Q: A tyrosine in a loop of the target, a copper chaperone from Bacteroidota, marks the site facing this nanobody.
The target sequence, possibly one domain of the protein, is: MKSILILAALFATATATQAQIKNAETATVKVNGNCGMCETTIEKAGSKAKISKTDWNSETGMAVITFDAKKTSLDEVLKRIALSGYDNVNYTAPTAVYDKLHGCCKYDRVKSETAKPVDAPL
The starting nanobody is: EVQLQESGGGLVQAGGSLRLSCAASGSTIRNYFMGWYRQAPGKQREVVAVIFTDGDTFYVDSVKGRFTISRDNAKNTVYLQMNSLKPEDTAVYYCNVELIRPPLYQEWGKGTLVTVSS
How do they meet?

A: All structures and binding outcomes here are computed, not measured. Numbering runs sequentially along each chain, without an antibody scheme. The binder's CDR3 loop lies along that tyrosine, Tyr91, and its neighbor Thr92, while CDR1 and CDR2 phenylalanines cover target Pro94. Each step mutates the parent, the best binder so far.

Q: The first step changes Pro102 to Ile in CDR3. The proline rests against target Tyr91 and Thr92. Does the binder attach better?

A: No, it is predicted to attach less well. No reliable bound arrangement emerges. Proline restricts the backbone, so its loss may leave the loop less ready to fit.

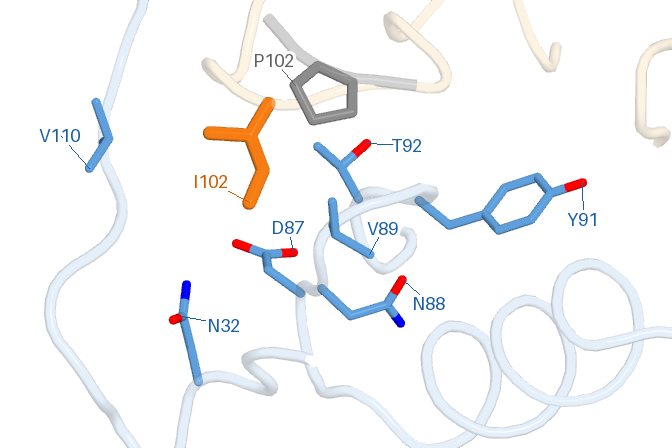
Pro102 to Ile, with the old side chain gray, the new one orange, and target residues including Tyr91 and Thr92 blue. The close-ups each come from a single predicted structure, whose polar contacts are dashed; the text counts only contacts that most of the models share.

Q: Next come Phe33 to Lys, Phe58 to Asn, Leu99 to Arg and Arg101 to Ser. Phe33 touches target Thr92 and Pro94, Phe58 has no steady partner, Leu99's backbone bonds to target Thr92, and Arg101 engages target Asp75 and Tyr91. Is the target bound less tightly?

A: Yes, less tightly, by prediction. The binder's placement becomes uncertain. Losing an aromatic ring and the salt bridge to target Asp75 could both matter, but the mutations cannot be separated.

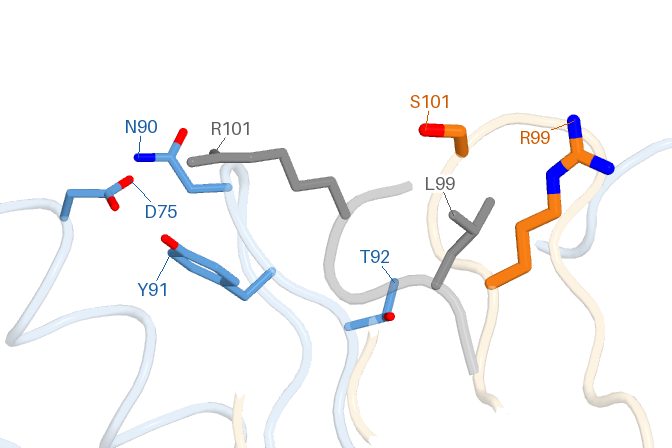
Arg101 to Ser and Leu99 to Arg, overlaid on the parent's pose near target Asp75, Tyr91 and Thr92.

Q: Thr57, in CDR2, has no lasting target contact. Does Thr57 to Val improve, impair or maintain binding?

A: It likely maintains predicted binding, and the parent stays. Valine finds no partner either, so exchanging a hydroxyl for a methyl probably goes unfelt at the interface.

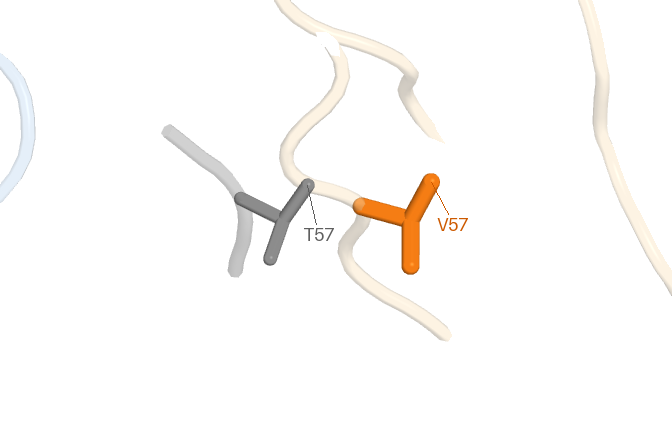
Thr57 to Val, with no target residue close enough to draw.

Q: Take Phe52 to Ile, Thr53 to Leu, Pro102 to Ser and Pro103 to Ser. On the target, Phe52 covers Leu83 and Pro94, Thr53 has no steady contact, Pro102 meets Tyr91 and Thr92, and Pro103 meets Ser112. Is the binder improved?

A: It appears not; predicted binding worsens, with no dependable pose. Replacing consecutive prolines may make CDR3 too flexible, though the CDR2 mutations could contribute.

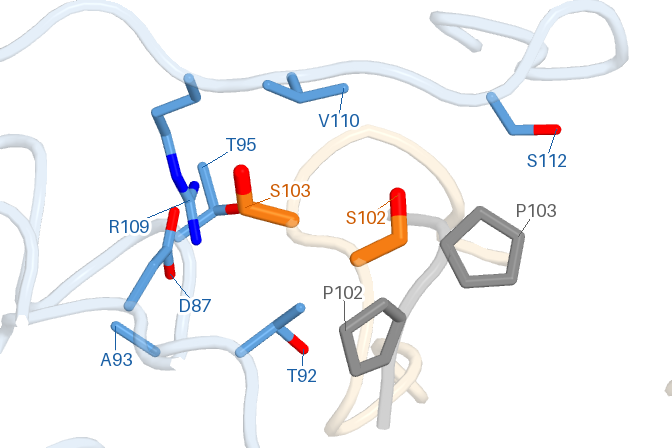
Pro102 to Ser and Pro103 to Ser, overlaid on the parent's pose near target Thr92 and Ser112.

Q: Would the binder bind better or worse after Thr57 to Glu, which puts a charge on that noncontacting position?

A: Neither; it is expected to be similar, so the parent stands. The pose shifts, but glutamate gains no steady contact, which suggests again that this position lies outside the interface.

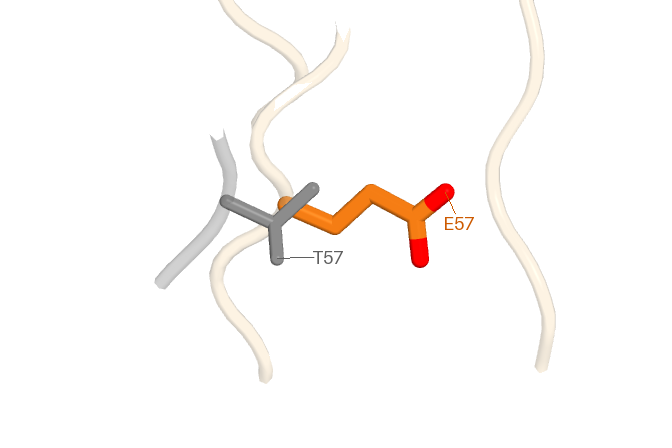
Thr57 to Glu, with no target residue near enough to show.

Q: Could Pro102 to Leu, replacing the ring against target Tyr91 and Thr92, cost the binder some grip?

A: Yes, the modelled grip loosens, and the binder has no clear placement. Leucine is hydrophobic, like isoleucine, so greasiness alone seems a poor substitute for proline's shape.

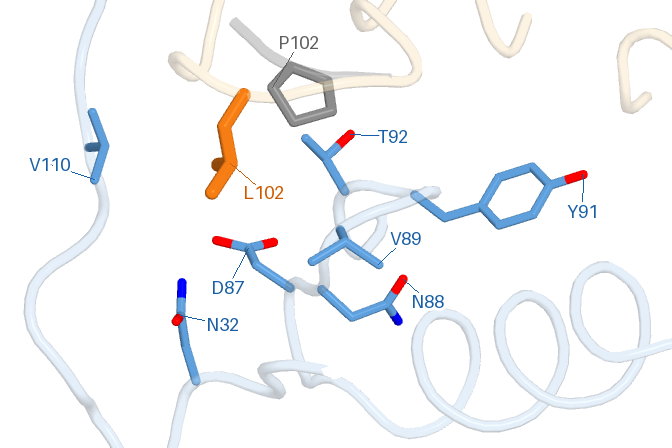
Pro102 to Leu beside target Val89, Tyr91 and Thr92.

Q: Thr53, in CDR2, makes no consistent contact with the target. After Thr53 to Ile, does the binder attach better?

A: No, it is predicted to attach about as before, and the parent stays. Isoleucine leans on target Lys79, and binder Leu104 gains a backbone hydrogen bond with target Ser112. Added contacts apparently need not bring a net benefit.

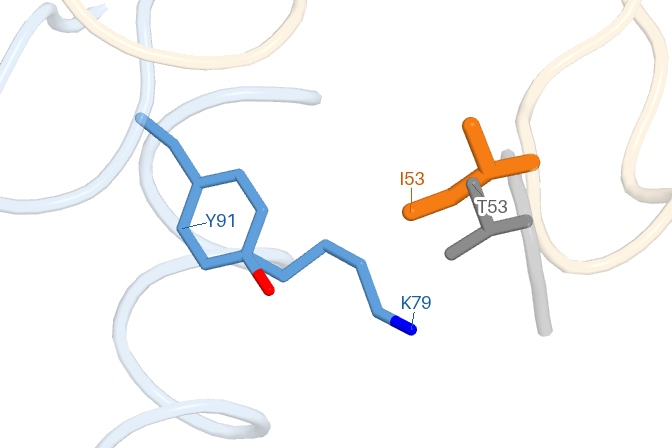
Thr53 to Ile near target Lys79 and Tyr91.

Q: Now Phe33 to Lys, Phe58 to Tyr, Glu98 to Gln and Arg101 to Ser. Phe33 touches target Thr92 and Pro94, Phe58 lacks a steady partner, Glu98 touches target Pro94 and hydrogen-bonds to Thr95, and Arg101 holds target Asp75 and Tyr91. Is the target bound less tightly?

A: Yes, less tightly in the prediction, and the contacts cannot be assigned. The mutations at 33 and 101 recur from an earlier losing set, which casts suspicion on them without isolating either.

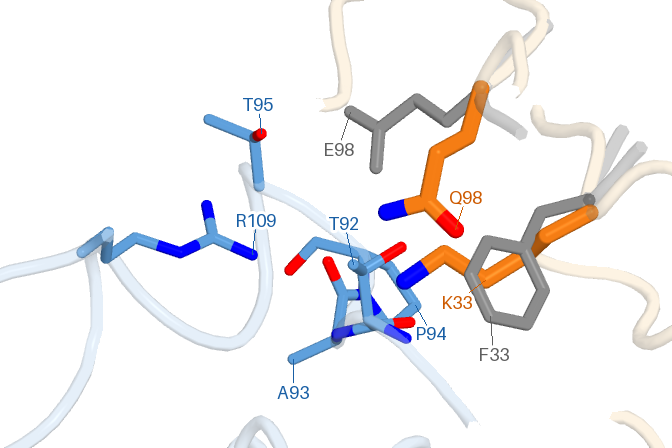
Phe33 to Lys and Glu98 to Gln, overlaid on the parent's pose near target Thr92, Pro94 and Thr95.

Q: Tyr105, in CDR3, has no regular partner on the target. Does Tyr105 to His improve, impair or maintain binding?

A: It likely improves computed binding, and this variant becomes the parent. Histidine settles against target Thr114, and binder Leu104 forms a backbone hydrogen bond with target Ser112. The smaller ring may let the loop lie closer. That same bond appears with Thr53 to Ile without benefit, so it is probably not the whole explanation.

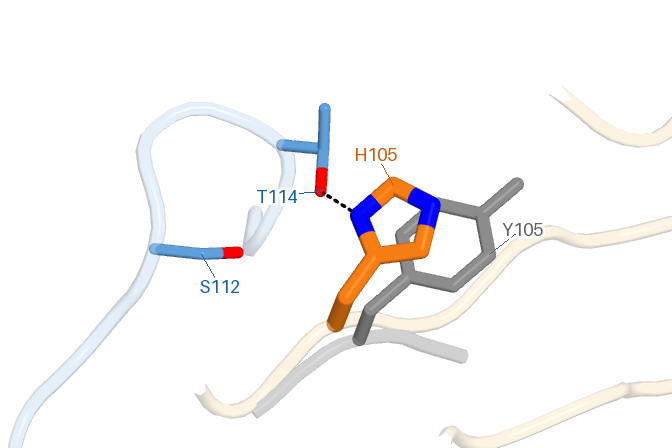
Tyr105 to His beside target Ser112 and Thr114.

Q: Consider Phe33 to Asp, Phe52 to Leu, Ile100 to Leu and Arg101 to Asn. Both phenylalanines now cover target Leu83 and Pro94, Ile100's backbone bonds to target Thr92, and Arg101 engages target Asp75, Asn90 and Tyr91. Is the binder improved?

A: It appears not; predicted binding worsens sharply, and no trustworthy pose remains. A carboxylate should be uncomfortable against a nonpolar patch, and asparagine cannot replace arginine's salt bridge, but no single cause is established.

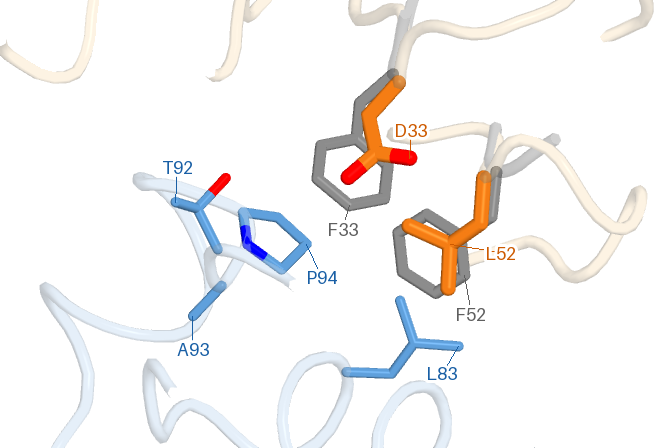
Phe33 to Asp and Phe52 to Leu, overlaid on the parent's pose near target Leu83 and Pro94.

Q: Would the binder bind better or worse after Phe52 to Ile alone? This CDR2 ring lies on target Leu83 and Pro94.

A: Far better, by prediction, and Ile52 joins His105 in the parent. Isoleucine keeps the contact with target Leu83 and gives up Pro94, so the contacts do not explain the gain. Perhaps a compact, branched side chain fits more easily. The earlier losing set with this mutation may have suffered from its other changes, though its parent also differs.

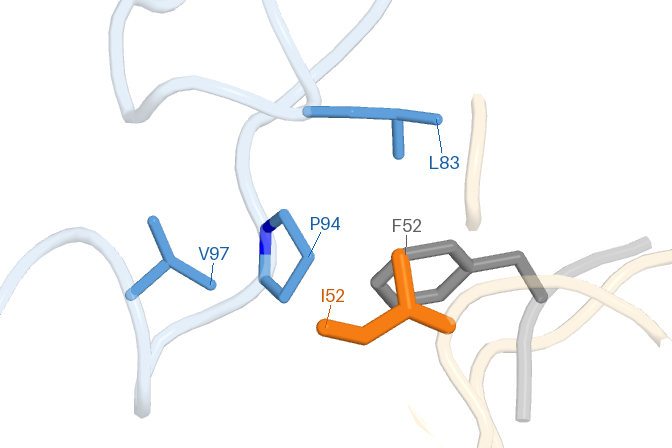
Phe52 to Ile near target Leu83, Pro94 and Val97.

Q: Next are Ile52 to Val, Ile100 to Val, Pro102 to Phe and Leu104 to Thr. Ile52 touches target Leu83, Ile100 meets target Tyr91 and Thr92, Pro102 spans target Asn90 to Thr92, and Leu104 rests on target Arg109 and Lys111. Could these cost some grip?

A: Yes, the modelled grip loosens greatly, leaving the binder's position unresolved. Losing Pro102 is a plausible cause, given its single replacements, although trimming three nonpolar side chains could add to it.

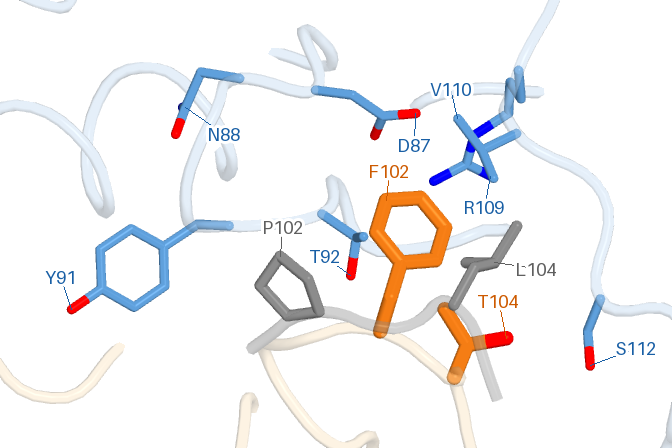
Pro102 to Phe and Leu104 to Thr near target Tyr91, Thr92 and Arg109.

Q: Pro102 to Val puts a side chain nearer proline's size where it contacts target Asn90, Tyr91 and Thr92. Does the binder attach better?

A: No, it is expected to attach far less well. Valine touches target Val89, Asn90 and Tyr91, and even pairs its backbone with Asn90, but loses Thr92. Similar size seems insufficient, which points again to the bend that proline imposes.

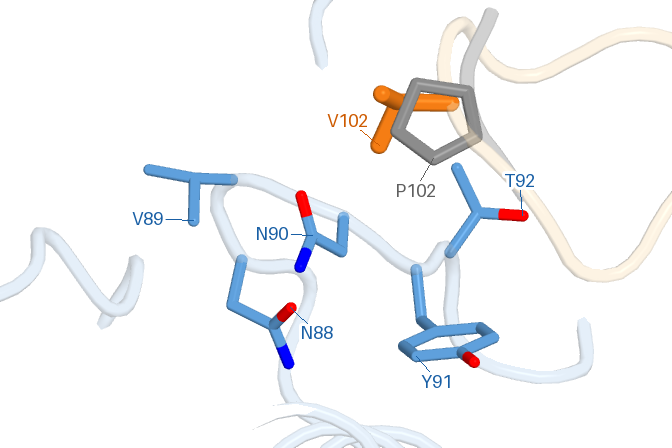
Pro102 to Val beside target Val89, Asn90, Tyr91 and Thr92.

Q: In this parent, Phe58 of CDR2 lies against target Ala96 and Lys100. Is the target bound less tightly after Phe58 to Asn?

A: No, about equally tightly in the prediction, and the parent is kept. Asparagine only grazes target Lys100, and the binder's framework Val47 loses contact with target Ala96. That packing seems to contribute little.

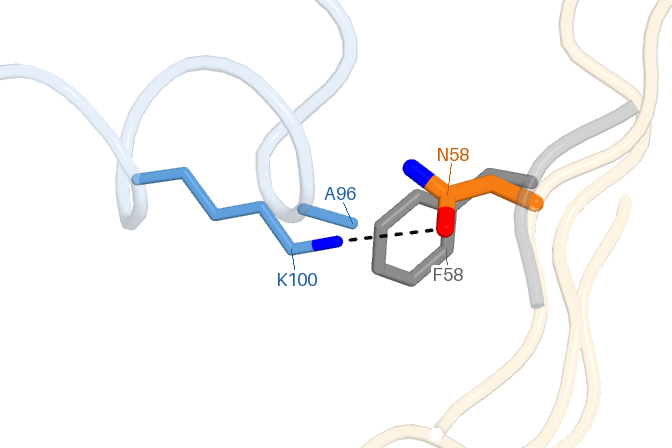
Phe58 to Asn near target Ala96 and Lys100.

Q: Take Phe33 to Leu, Leu99 to Phe, Arg101 to Leu and Pro102 to Arg. Phe33 covers target Leu83 and Pro94, Leu99's backbone bonds to target Thr92, Arg101 holds target Asp75 and Tyr91, and Pro102 lies along target Asn90 to Thr92. Do they improve, impair or maintain binding?

A: They likely impair it, and the predicted loss is large. No convincing complex emerges. An arginine one position along may be unable to restore the salt bridge, and it displaces the proline too, though the effects cannot be untangled.

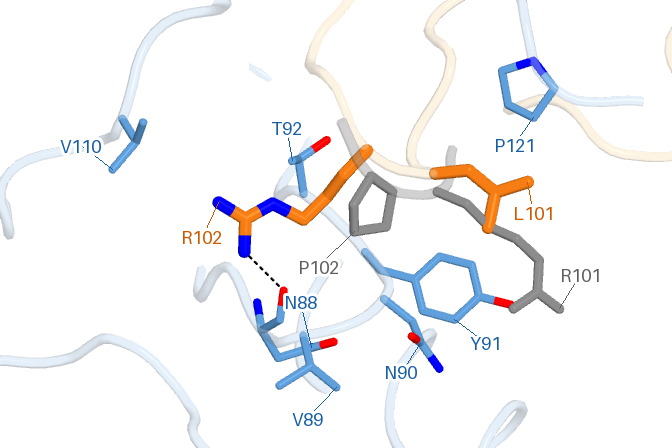
Pro102 to Arg and Arg101 to Leu near target Asn90, Tyr91 and Thr92.

Q: Ile100 sits on target Tyr91 while its backbone hydrogen-bonds to target Thr92. Is the binder improved by Ile100 to Trp?

A: It appears not; computed binding becomes much worse. Tryptophan keeps those contacts and also reaches target Lys79 and Leu83, but the pose shifts and binder Arg101 loses its salt bridge to target Asp75. The bulky ring probably makes room for itself by pushing the loop out of place.

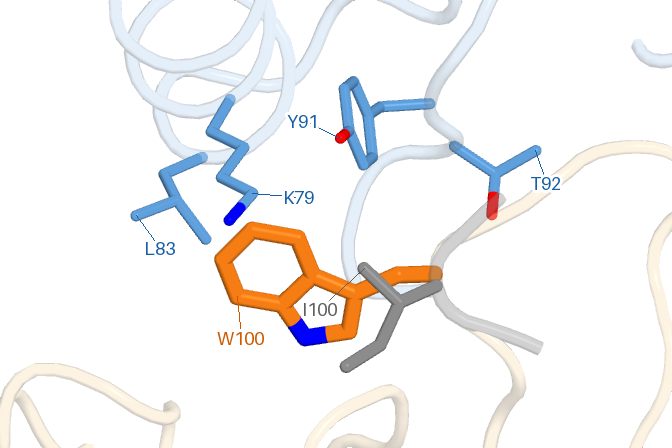
Ile100 to Trp among target Lys79, Leu83, Tyr91 and Thr92.

Q: Now Phe33 to Trp, Glu98 to Leu, Leu99 to Ile and Leu104 to Gly. Phe33 covers target Leu83 and Pro94, Glu98 bonds to target Thr95, Leu99's backbone bonds to target Thr92, and Leu104 touches target Arg109 and Lys111. Would binding be better or worse?

A: Far worse, according to the prediction, with no settled pose. Leucine cannot make glutamate's side-chain hydrogen bonds, glycine has no side chain to pack, and tryptophan may crowd its patch. Any of these could be responsible.

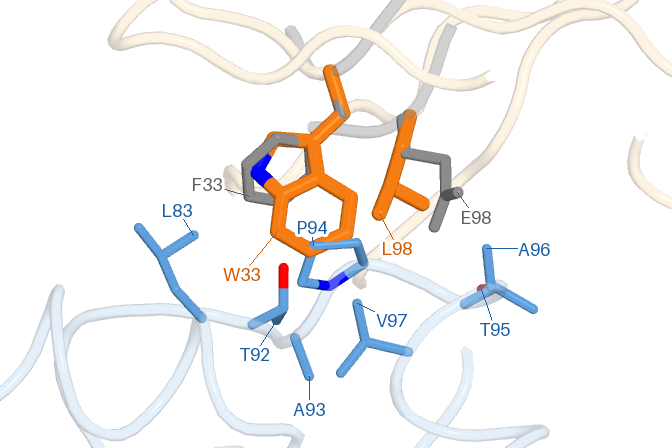
Phe33 to Trp and Glu98 to Leu, overlaid on the parent's pose near target Leu83, Pro94 and Thr95.

Q: Consider Phe33 to Tyr, Phe58 to Met, Ile100 to Val and His105 to Tyr. Phe33 covers target Leu83 and Pro94, Phe58 touches target Ala96 and Lys100, Ile100 meets target Tyr91 and Thr92, and His105 has no lasting contact in this parent. Could these cost some grip?

A: No, the modelled grip tightens, and all four mutations pass into the parent. Tyr33 keeps the ring's packing and adds a hydrogen bond to target Thr92's backbone. Met58 rests on target Val97, Val100 preserves isoleucine's contacts, and the restored Tyr105 just brushes target Ala115. Binder Thr53 also gains a hydrogen bond to target Lys79. The new hydroxyl at 33 is an attractive explanation, but no variant isolates it.

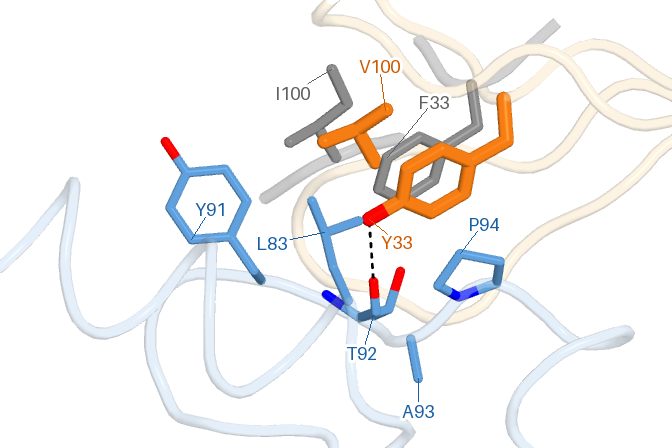
Phe33 to Tyr and Ile100 to Val near target Leu83, Tyr91, Thr92 and Pro94.

Q: Tyr105 makes only that glancing contact with target Ala115. Does the binder attach better after Tyr105 to Trp?

A: No, it is predicted to attach about as before, so the parent stands. Tryptophan and binder Leu99 both meet target Pro117, while binder Thr53 loses its bond to target Lys79. The gains and the loss may cancel.

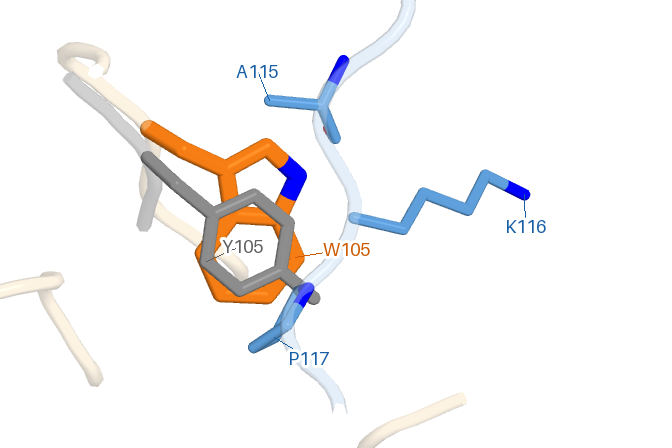
Tyr105 to Trp beside target Ala115, Lys116 and Pro117.

Q: Which design is best overall?

A: The current parent, which differs from the start by Phe33 to Tyr, Phe52 to Ile, Phe58 to Met and Ile100 to Val. It is predicted to bind far better than the starting nanobody, with moderate confidence in the modelled interface.
Its sequence is: EVQLQESGGGLVQAGGSLRLSCAASGSTIRNYYMGWYRQAPGKQREVVAVIITDGDTMYVDSVKGRFTISRDNAKNTVYLQMNSLKPEDTAVYYCNVELVRPPLYQEWGKGTLVTVSS

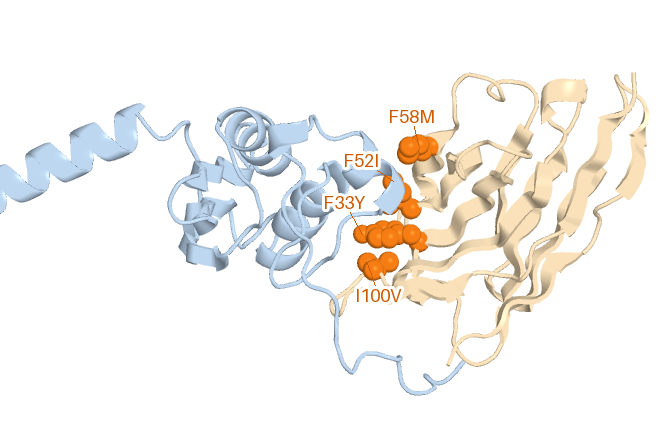
The whole final complex, with the target pale blue, the binder pale orange, and side chains that differ from the start as orange spheres.

Q: What does this target want from a binder?

A: The predictions favor a CDR3 that lies along target Tyr91 and Thr92, held by backbone hydrogen bonds from binder positions 99 and 100. Proline at 102 is the clearest requirement, and position 100 suits a modest branched side chain such as valine or isoleucine. Arg101 pairs with target Asp75, Glu98 bonds to target Thr95, and Leu104 lies against target Arg109 and Lys111. These three seem worth keeping, although they change only in groups.

Over target Leu83 and Pro94, the predictions favor tyrosine or phenylalanine at binder position 33, with isoleucine at 52 against the leucine. Positions 53, 57, 58 and 105 are more tolerant. The changes to avoid are replacing Pro102, putting tryptophan's bulk at 100 and, less certainly, placing a charge at 33 or giving up Arg101's salt bridge.